The target is Asf1, a eukaryotic histone chaperone that escorts histones H3 and H4.

The site is a stretch of its beta strands and the loops beside them, with valines and aromatic side chains in the middle and several charged residues around the edge.

Target sequence: MSHIRLTQVLIHNNPSSFNSPFIFDISFECVSPIKEDLEWKVIYVGSADNEKNDQVLDSILLGPVAVGQNQFVFEVDPPDANKIPKDDLLGVTVVFLICAYKGEDFIRVGYYVNNDYFEQELKDNPPETPDLSKIQRNVMDDKPVVTGFPIQWN

Starting minibinder, 65 residues long: QISPAIREFLKEAVRMAFAGKVSAAFVLRVMKKLLVPNRSKGNDDDVEEVLKFILEELEDEVESE

Co-folded model of the target and the binder:
């Protein structure tokens, strides 16, 4: 059984512009004591064919972790658009919120993300140099998918 | 064992690939992230088996229409 149970993830300021931070408001229960910190990380999965285009947007250690209810806000910089091929900048991608313990992922929360210009004119005639402030990033936070993996807790 | 939420998430990815909105490679990367623990060496057979299952479910949906 997991020592950590994810109880809620809210995403604030969503939708937003592409270059805005992601703001995850994370609630979890620690049901049994743990001796090490939790690692929380966010990975942006680009639509390009090469895994190296996936970006780890941030990774933090959270601890010490108290038994019982825990909550924190995880503010994460947006992906670096310069590392995304132009043909893959717009459209559907996926973002993962991941928790790990002693280097092993035990929860991954996946969301579809849609990136497209707010304005129809820009959708029809996108500028050669993308204007990130005019691209809407919409995380589909009403339909998360949660995967759990059994790990050794000690 | 694949939860209903994971199945629907993956079916949507596959539908988008058929519609040309995402690549097959993208679908596989998403599947690996959903299904494969990071300590595993990446068991491609497990991912392929799930993909076959998803494709069969989508085929059954088309036939029932």
């Amino acid at each position: 059984m997991s020592h950590i149970r994810l109880t809620q993830v809210l995403i604030h300021n969503n939708p937003s512009s592409f270059n805005s931070p992601f703001i995850f408001d994370i609630s979890f229960e620690c049901v049994s004591p743990i001796k090490e910190d939790l690692e929380w990380k966010v990975i942006y999965v680009g639509s390009a064919d090469n895994e190296k285009n996936d970006q780890v947007l941030d990774s933090i250690l959270l601890g010490p972790v108290a038994v019982g209810q825990n909550q924190f806000v995880f503010e994460v910089d947006p992906p670096d658009a310069n590392k995304i091929p132009k043909d893959d900048l717009l459209g559907v991608t996926v973002v993962f919120l991941i928790c790990a313990y002693k280097g092993e992922d035990f929860i991954r929360v996946g969301y579809y993300v849609n990136n497209d210009y707010f304005e129809q004119e820009l959708k029809d005639n996108p500028p050669e140099t993308p204007d990130l402030s005019k691209i809407q990033r919409n995380v589909m936070d009403d339909k998360p998918v949660v995967t759990g993996f059994p790990i050794q807790w000690n | 064992q694949i939860s209903p939420a994971i199945r629907e998430f993956l079916k949507e990815a596959v539908r988008m690939a058929f519609a040309g909105k995402v690549s097959a490679a993208f679908v596989l990367r998403v599947m690996k992230k959903l299904l494969v623990p990071n300590r595993s060496k990446g068991n491609d057979d497990d991912v392929e088996e799930v993909l076959k299952f998803i494709l069969e479910e989508l085929e059954d949906e088309v036939e029932s229409e």

In the starting model, the binder's first helix lies against target V92, V94, Y112 and V145. Its second helix runs from target D49 past V94 and F96 to R108, and the loop that follows reaches target E104, D105 and F149. Every structure and change in binding described here is computed, and none is measured in a laboratory. Each trial makes one or more replacements in the current lead, meaning the best binder so far, and is compared with it.

Assume E12R/F26I/K33Y is introduced. Binder E12 rests on target Y112, binder F26 covers target V45, G46, S47, T93 and V94, and binder K33 lies against target F96 and R108. Is binding predicted to drop?

Prediction: Yes, it drops. Binder R12 brings its positive charge near target K143, and the smaller I26 touches only target S47 and A48. The new Y33 gains packing on target I43, V45 and I98 and a hydrogen bond to target D54. Repulsion and the lost phenylalanine ring may outweigh those gains, though this trial cannot separate the effects.

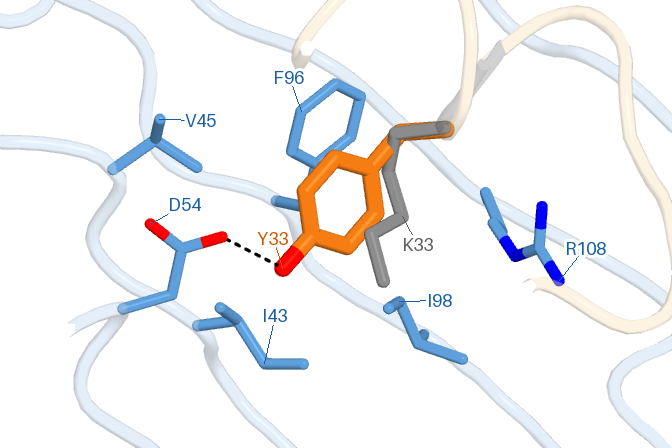
K33Y beside target I43, V45, D54, F96, I98 and R108, with the old side chain gray, the new one orange and the target's residues blue. Dashes in these pictures mark polar contacts in a single prediction; the text counts only contacts that most of the models share.

Binder A13, in the first helix, makes a backbone hydrogen bond to target Y112. True or false: A13H is expected to make a weaker binder?

Prediction: True, and much weaker. The binder has no reliable placement on the target, so there are no new contacts to read. A plausible inference is that a histidine ring is too bulky for a place that suits a methyl group.

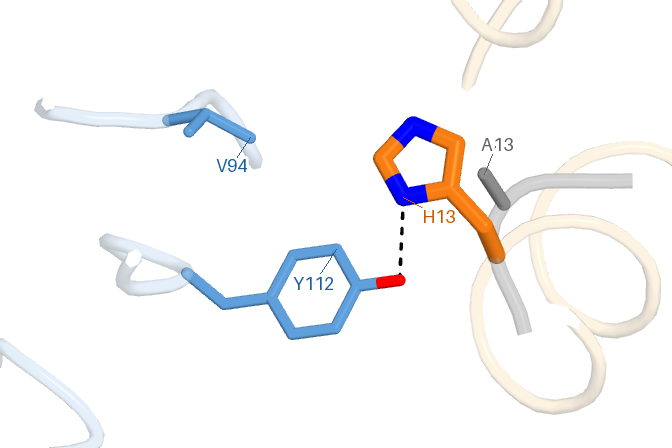
A13H with target V94 and Y112.

Binder E12 and M16 both touch target Y112, the methionine also meets target V92, and binder P37 sits against target F149. Would E12W/M16I/P37K help or hurt the modelled interaction?

Prediction: It hurts badly, leaving the bound arrangement uncertain. A bulky tryptophan and a branched isoleucine could disturb the fit around target Y112, while losing proline could loosen the binder's loop. Any of these might be responsible.

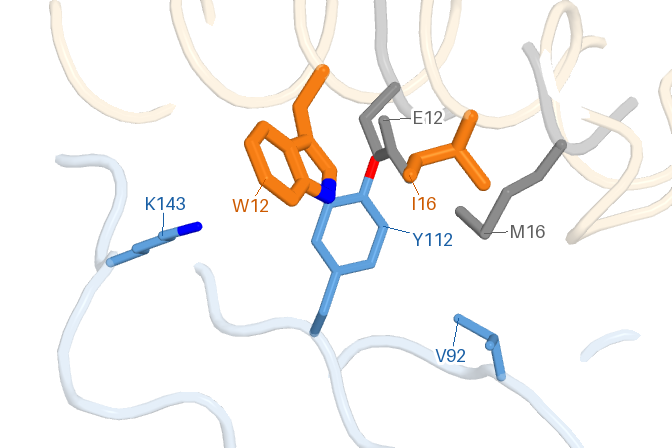
E12W/M16I near target V92, Y112 and K143, with the variant laid onto the earlier design's pose.

Binder F9 nestles among target V94, G110, Y111, Y112 and V145, with a backbone hydrogen bond to that same Y112. How would predicted binding shift if the binder took on F9L?

Prediction: It likely weakens sharply, and no dependable complex emerges. Leucine is still hydrophobic, which suggests that this patch needs the size and flat face of the ring as well as its oiliness.

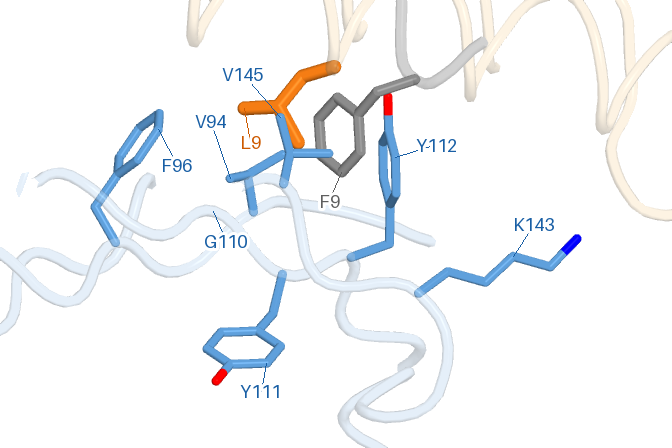
F9L among target V94, G110, Y111, Y112 and V145.

Suppose we introduce E12V/L34E/R39D. Binder E12 touches target Y112, binder L34 presses on target F96 and V145, and binder R39 forms a salt bridge with target E104. Is binding predicted to fall?

Prediction: Yes, steeply, and the binder's position becomes doubtful. One new carboxylate would face a hydrophobic patch and another would face target E104, turning attraction into repulsion. Both are plausible costs, but neither is tested alone.

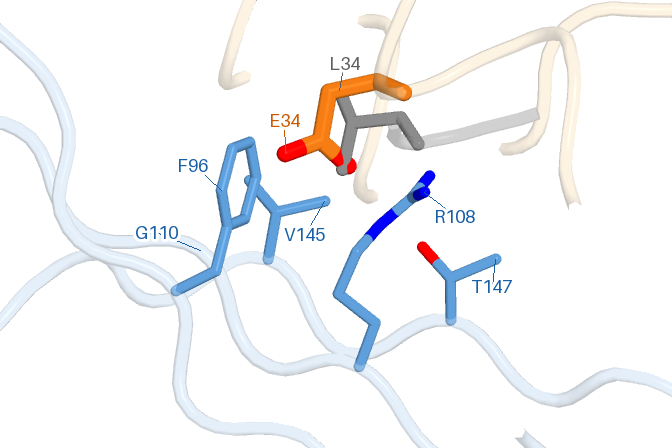
L34E with target F96, R108, V145 and T147.

Return to binder A13 and its backbone hydrogen bond to target Y112. True or false: A13F weakens computed binding?

Prediction: True, by a large margin. The new ring packs against target V94 and Y112, and binder K33 gains a salt bridge to target D54. However, binder F26 loses target V94, binder A25 loses target D49, and binder K33 stops packing against target R108. The ring seems to displace the second helix's contacts. Together with the histidine result, this suggests that position 13 needs to stay small.

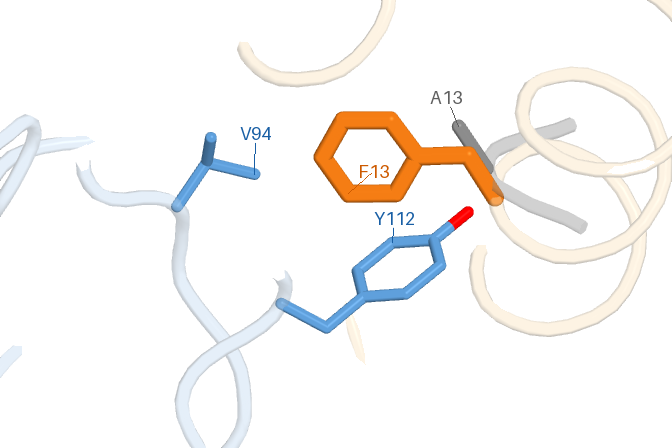
A13F with target V94 and Y112.

Binder V30, in the second helix, leans on target V94. Is V30E expected to help or hurt the interaction?

Prediction: It hurts greatly, and the model offers no trustworthy bound position. The likely problem is that glutamate must shed water to sit against a valine, which gives its charge nothing in return.

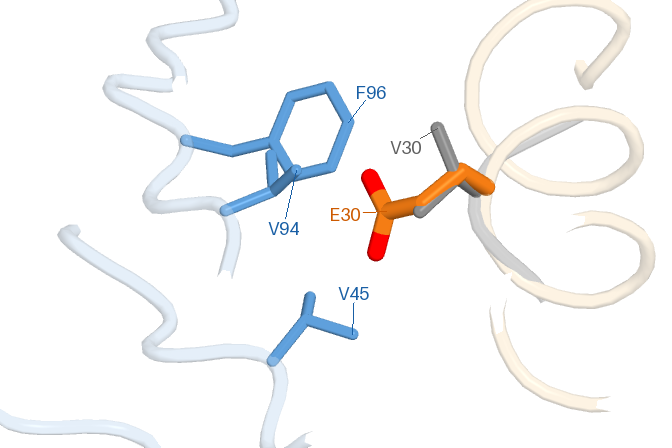
V30E near target V45, V94 and F96, with the variant superimposed on the earlier design's pose.

Consider again binder F9, whose ring lies among target V94, G110, Y111, Y112 and V145. How would modelled binding shift with F9I?

Prediction: It probably becomes far weaker, again without a convincing complex. Isoleucine has the same atoms as leucine, branched differently, and both fare poorly. Loss of the aromatic ring is the simplest shared explanation.

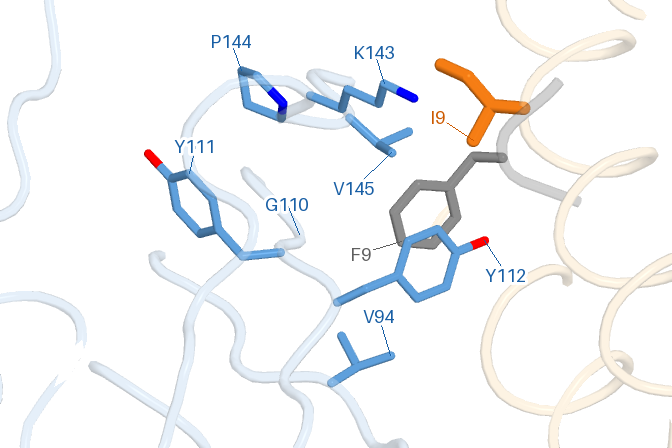
F9I among target V94, G110, Y111, Y112 and V145.

Assume K33Y is made alone. Binder K33 lies along target F96 and R108 and makes a backbone hydrogen bond to the latter. Is binding predicted to drop?

Prediction: No, it rises, and this variant becomes the current lead. The tyrosine keeps target F96 and the backbone bond, adds packing on target I43 and hydrogen bonds to target D54. Elsewhere, some packing is gained and hydrogen bonds to target A48, D49 and G103 are lost. A ring tipped with a hydroxyl appears well matched to a hydrophobic patch with an acidic edge. The first trial's setback therefore probably traces to E12R, F26I or both.

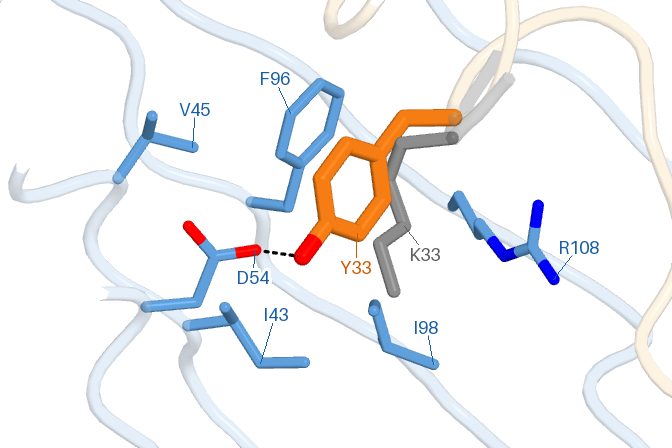
K33Y with target I43, V45, D54, F96, I98 and R108.

In the current lead, binder R29 touches target A48 and forms salt bridges with target E51 and D54. Binder V36 makes a backbone hydrogen bond to target R108, and binder P37 meets target F149. True or false: R29Y/V36Y/P37F lowers predicted affinity?

Prediction: True, severely, with no clear placement for the binder. Tyrosine cannot supply arginine's positive charge, and new aromatic rings may reshape the loop. The share owed to each replacement is unknown.

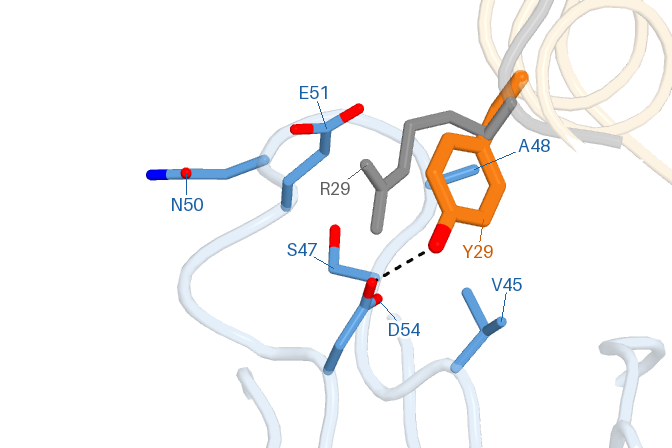
R29Y near target V45, S47, A48, N50, E51 and D54.

Binder A5 only grazes target V145, and binder A25 touches target A48. Binder N38 rests against target E104 and D105, hydrogen bonding to the latter's backbone. Would A5D/A25E/N38S help or hurt the computed interaction?

Prediction: It helps, and all three replacements join K33Y in the current lead. Binder S38 keeps the backbone bond and adds a hydrogen bond to the side chain of target D105. Binder E25 lies against target D49, while binder D5 still only grazes the target. Binder F26 trades target Y112 for V45, binder R29 regains its bond to the backbone of target A48, and binder Y33 settles against target D54. The serine's short hydroxyl offers a plausible reason for the gain, but no single replacement can be credited.

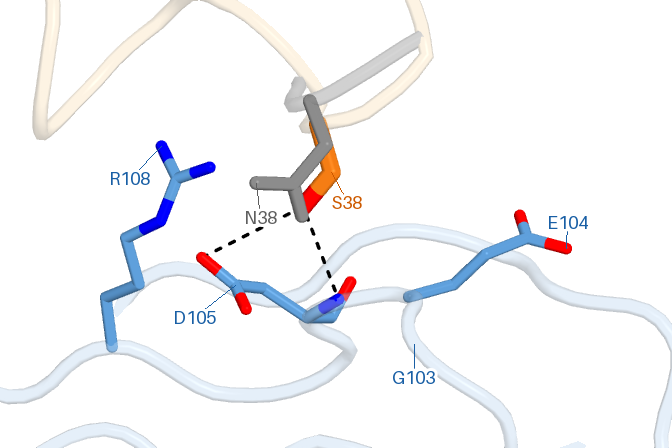
N38S with target G103, E104, D105 and R108.

Binder R39 pairs with target E104, while binder E49 and L55, in the third helix, have no lasting contact with the target. How would predicted binding respond to R39G/E49A/L55A?

Prediction: It likely weakens a great deal. Glycine gives up the salt bridge, neither alanine engages the target, and the negative charge of binder E25 now sits close to target D49. The lost charge pair may matter, and trimming the third helix might also unsettle the binder's own fold.

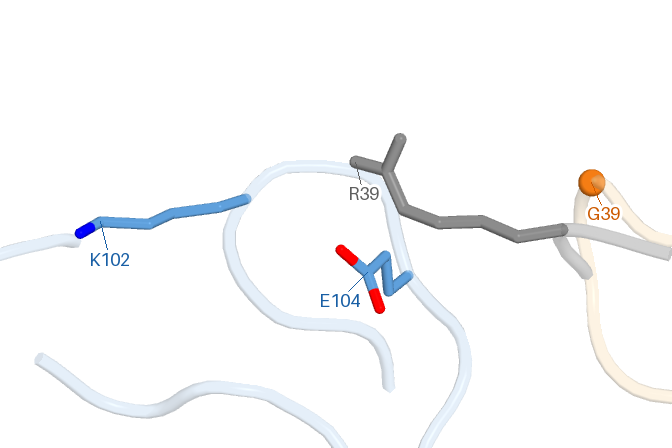
R39G near target K102 and E104.

Suppose the binder takes on I6T/M16F/E48R. Its I6 rests on target V145, its M16 lies on target V92 and Y112, and its E48 has no regular partner on the target. Is binding expected to fall?

Prediction: Yes, it falls. Binder T6 only brushes target V145 and T147, the phenylalanine keeps methionine's partners, and the arginine stays off the interface. Binder Y33 also loses packing against target V45 and D54. A smaller, more polar residue at position 6 may cover the target's valine less well.

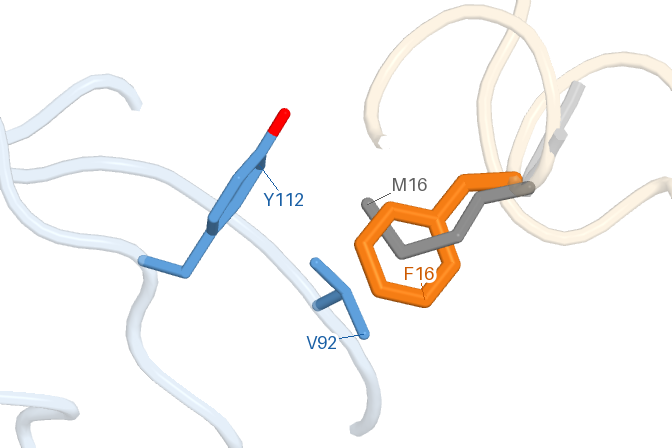
M16F with target V92 and Y112.

Binder I6 contacts target V145, binder V36 bonds through its backbone to target R108, and binder R39 pairs with target E104. True or false: I6T/V36I/R39G is predicted to make a weaker binder?

Prediction: True, it becomes weaker. Isoleucine preserves the backbone bond, but threonine scarcely reaches target V145 and glycine abandons target E104. Those losses are the likelier causes. The drop is smaller than with R39G/E49A/L55A, hinting that the third-helix replacements contributed there.

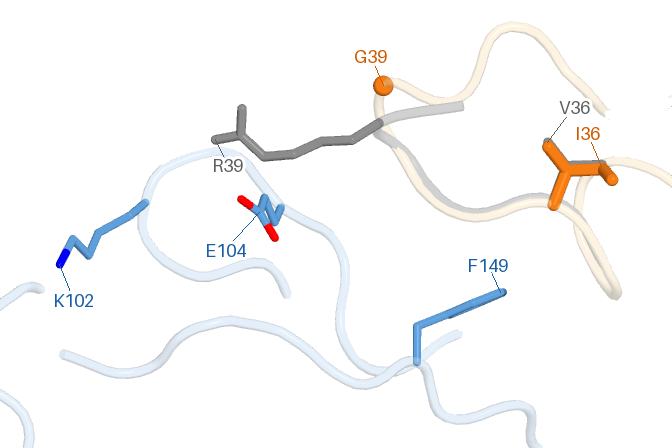
V36I/R39G near target K102, E104 and F149.

Binder M16 sits on target V92 and Y112, binder V36 has its backbone bond to target R108, and binder D60 makes no consistent target contact. Would M16F/V36I/D60E help or hurt the modelled interaction?

Prediction: Neither, really, so the current lead stays. The phenylalanine and isoleucine keep their predecessors' contacts, and the glutamate adds none. Their apparent tolerance points further toward I6T and R39G as the costly replacements in the preceding trials.

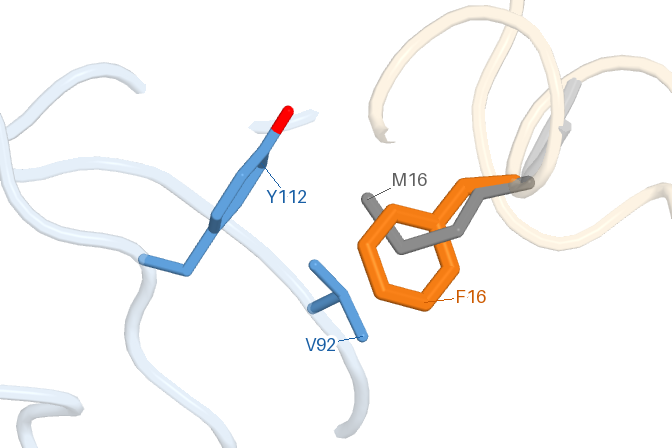
M16F beside target V92 and Y112.

Binder F53 belongs to the third helix and has no persistent contact with the target. How would computed binding shift with F53R?

Prediction: It probably does not shift, and the replacement is not kept. Arginine also finds no partner on the target, which may be why so large a chemical change passes unnoticed. This does not establish that the binder's own stability is unaffected.

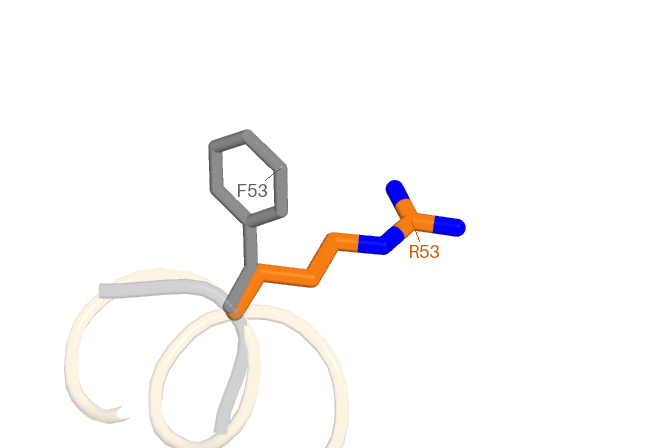
F53R, with no target residue close enough to be drawn.

Assume M16F/Y33K/V50E is introduced. Binder M16 touches target V92 and Y112, and binder V50 lies off the interface. Binder Y33 packs against target I43, V45, D54 and F96 and hydrogen bonds to that aspartate. Is binding predicted to drop?

Prediction: No, it stays about level, and the current lead is unchanged. Lysine retains only target F96 and the backbone bond to target R108, while the other replacements add no partners. The contacts do not explain why losing the tyrosine costs so little here.

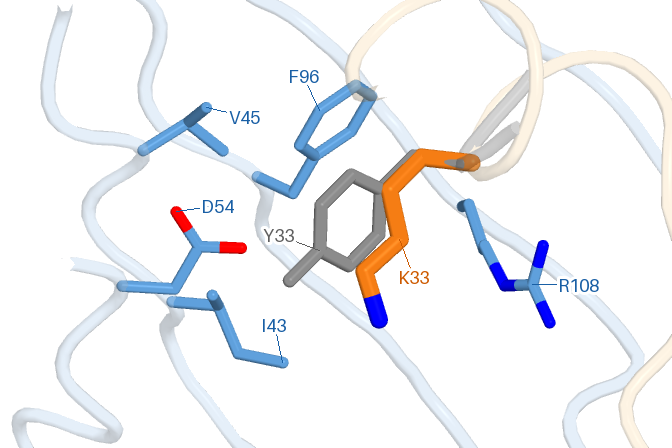
Y33K with target I43, V45, D54, F96 and R108.

Now take Y33K by itself, at the binder tyrosine that touches target I43, V45, D54 and F96. True or false: it weakens modelled binding?

Prediction: True, it weakens, so the tyrosine stays. Lysine gives up target I43, V45 and D54. Binder R29 picks up packing on target V45 and D54, and binder R39 bonds to the backbone of target K102, apparently without making up the difference. This agrees with the earlier gain from K33Y and suggests that the accompanying replacements somehow offset the loss in the previous trial.

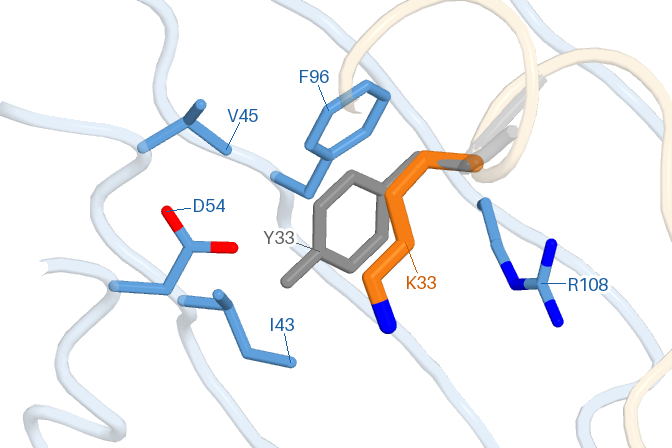
Y33K beside target I43, V45, D54, F96 and R108.

Binder E63, in the third helix, has no stable contact with the target. Is E63K expected to help or hurt the interaction?

Prediction: Neither, and it is not carried forward. Lysine makes no lasting contact either, so the reversed charge is presumably too remote to matter.

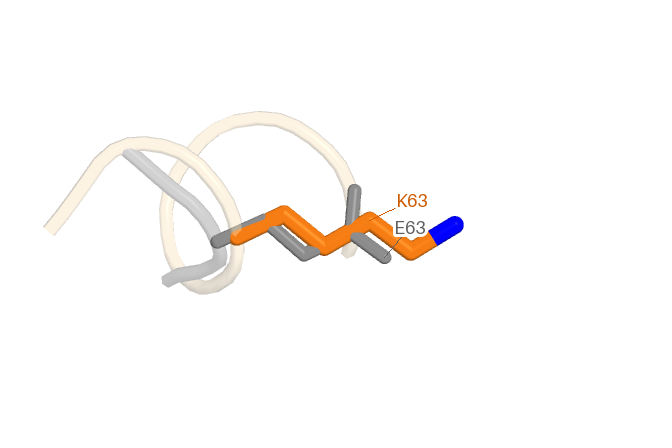
E63K, with no target residue near enough to be drawn.

The best design overall carries A5D/A25E/K33Y/N38S. It is predicted to bind far better than the starting design, and its interface is modelled with confidence.

Final sequence: QISPDIREFLKEAVRMAFAGKVSAEFVLRVMKYLLVPSRSKGNDDDVEEVLKFILEELEDEVESE

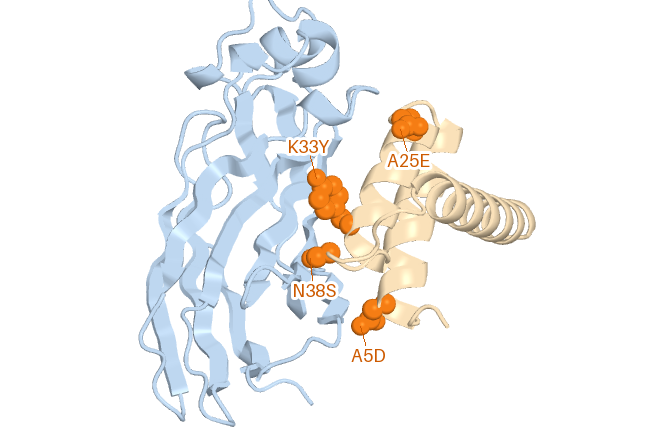
The whole final complex, with the target pale blue, the binder pale orange and the side chains that differ from the start as orange spheres.

So what does Asf1 want from a binder? On the first helix, the predictions favor phenylalanine at position 9, against target V94, Y112 and V145, and a small alanine at 13. They also lean toward isoleucine at 6 and accept methionine or phenylalanine at 16, though that evidence comes from combined replacements.

On the second helix, they favor a hydrophobic valine at 30 and a tyrosine at 33, which covers target I43 and F96 while hydrogen bonding to target D54. With less certainty, they support an aromatic residue at 26, arginine at 29 and leucine at 34. In the loop, the favored design has proline at 37 against target F149, serine at 38 bonded to target D105 and arginine at 39 paired with target E104.

The predictions argue against swapping the ring at 9 for a branched chain, putting a ring at 13, placing acids against the hydrophobic center, or removing the arginines that face the acidic edge. The third helix tolerates several replacements, but none of those tried brings a predicted gain.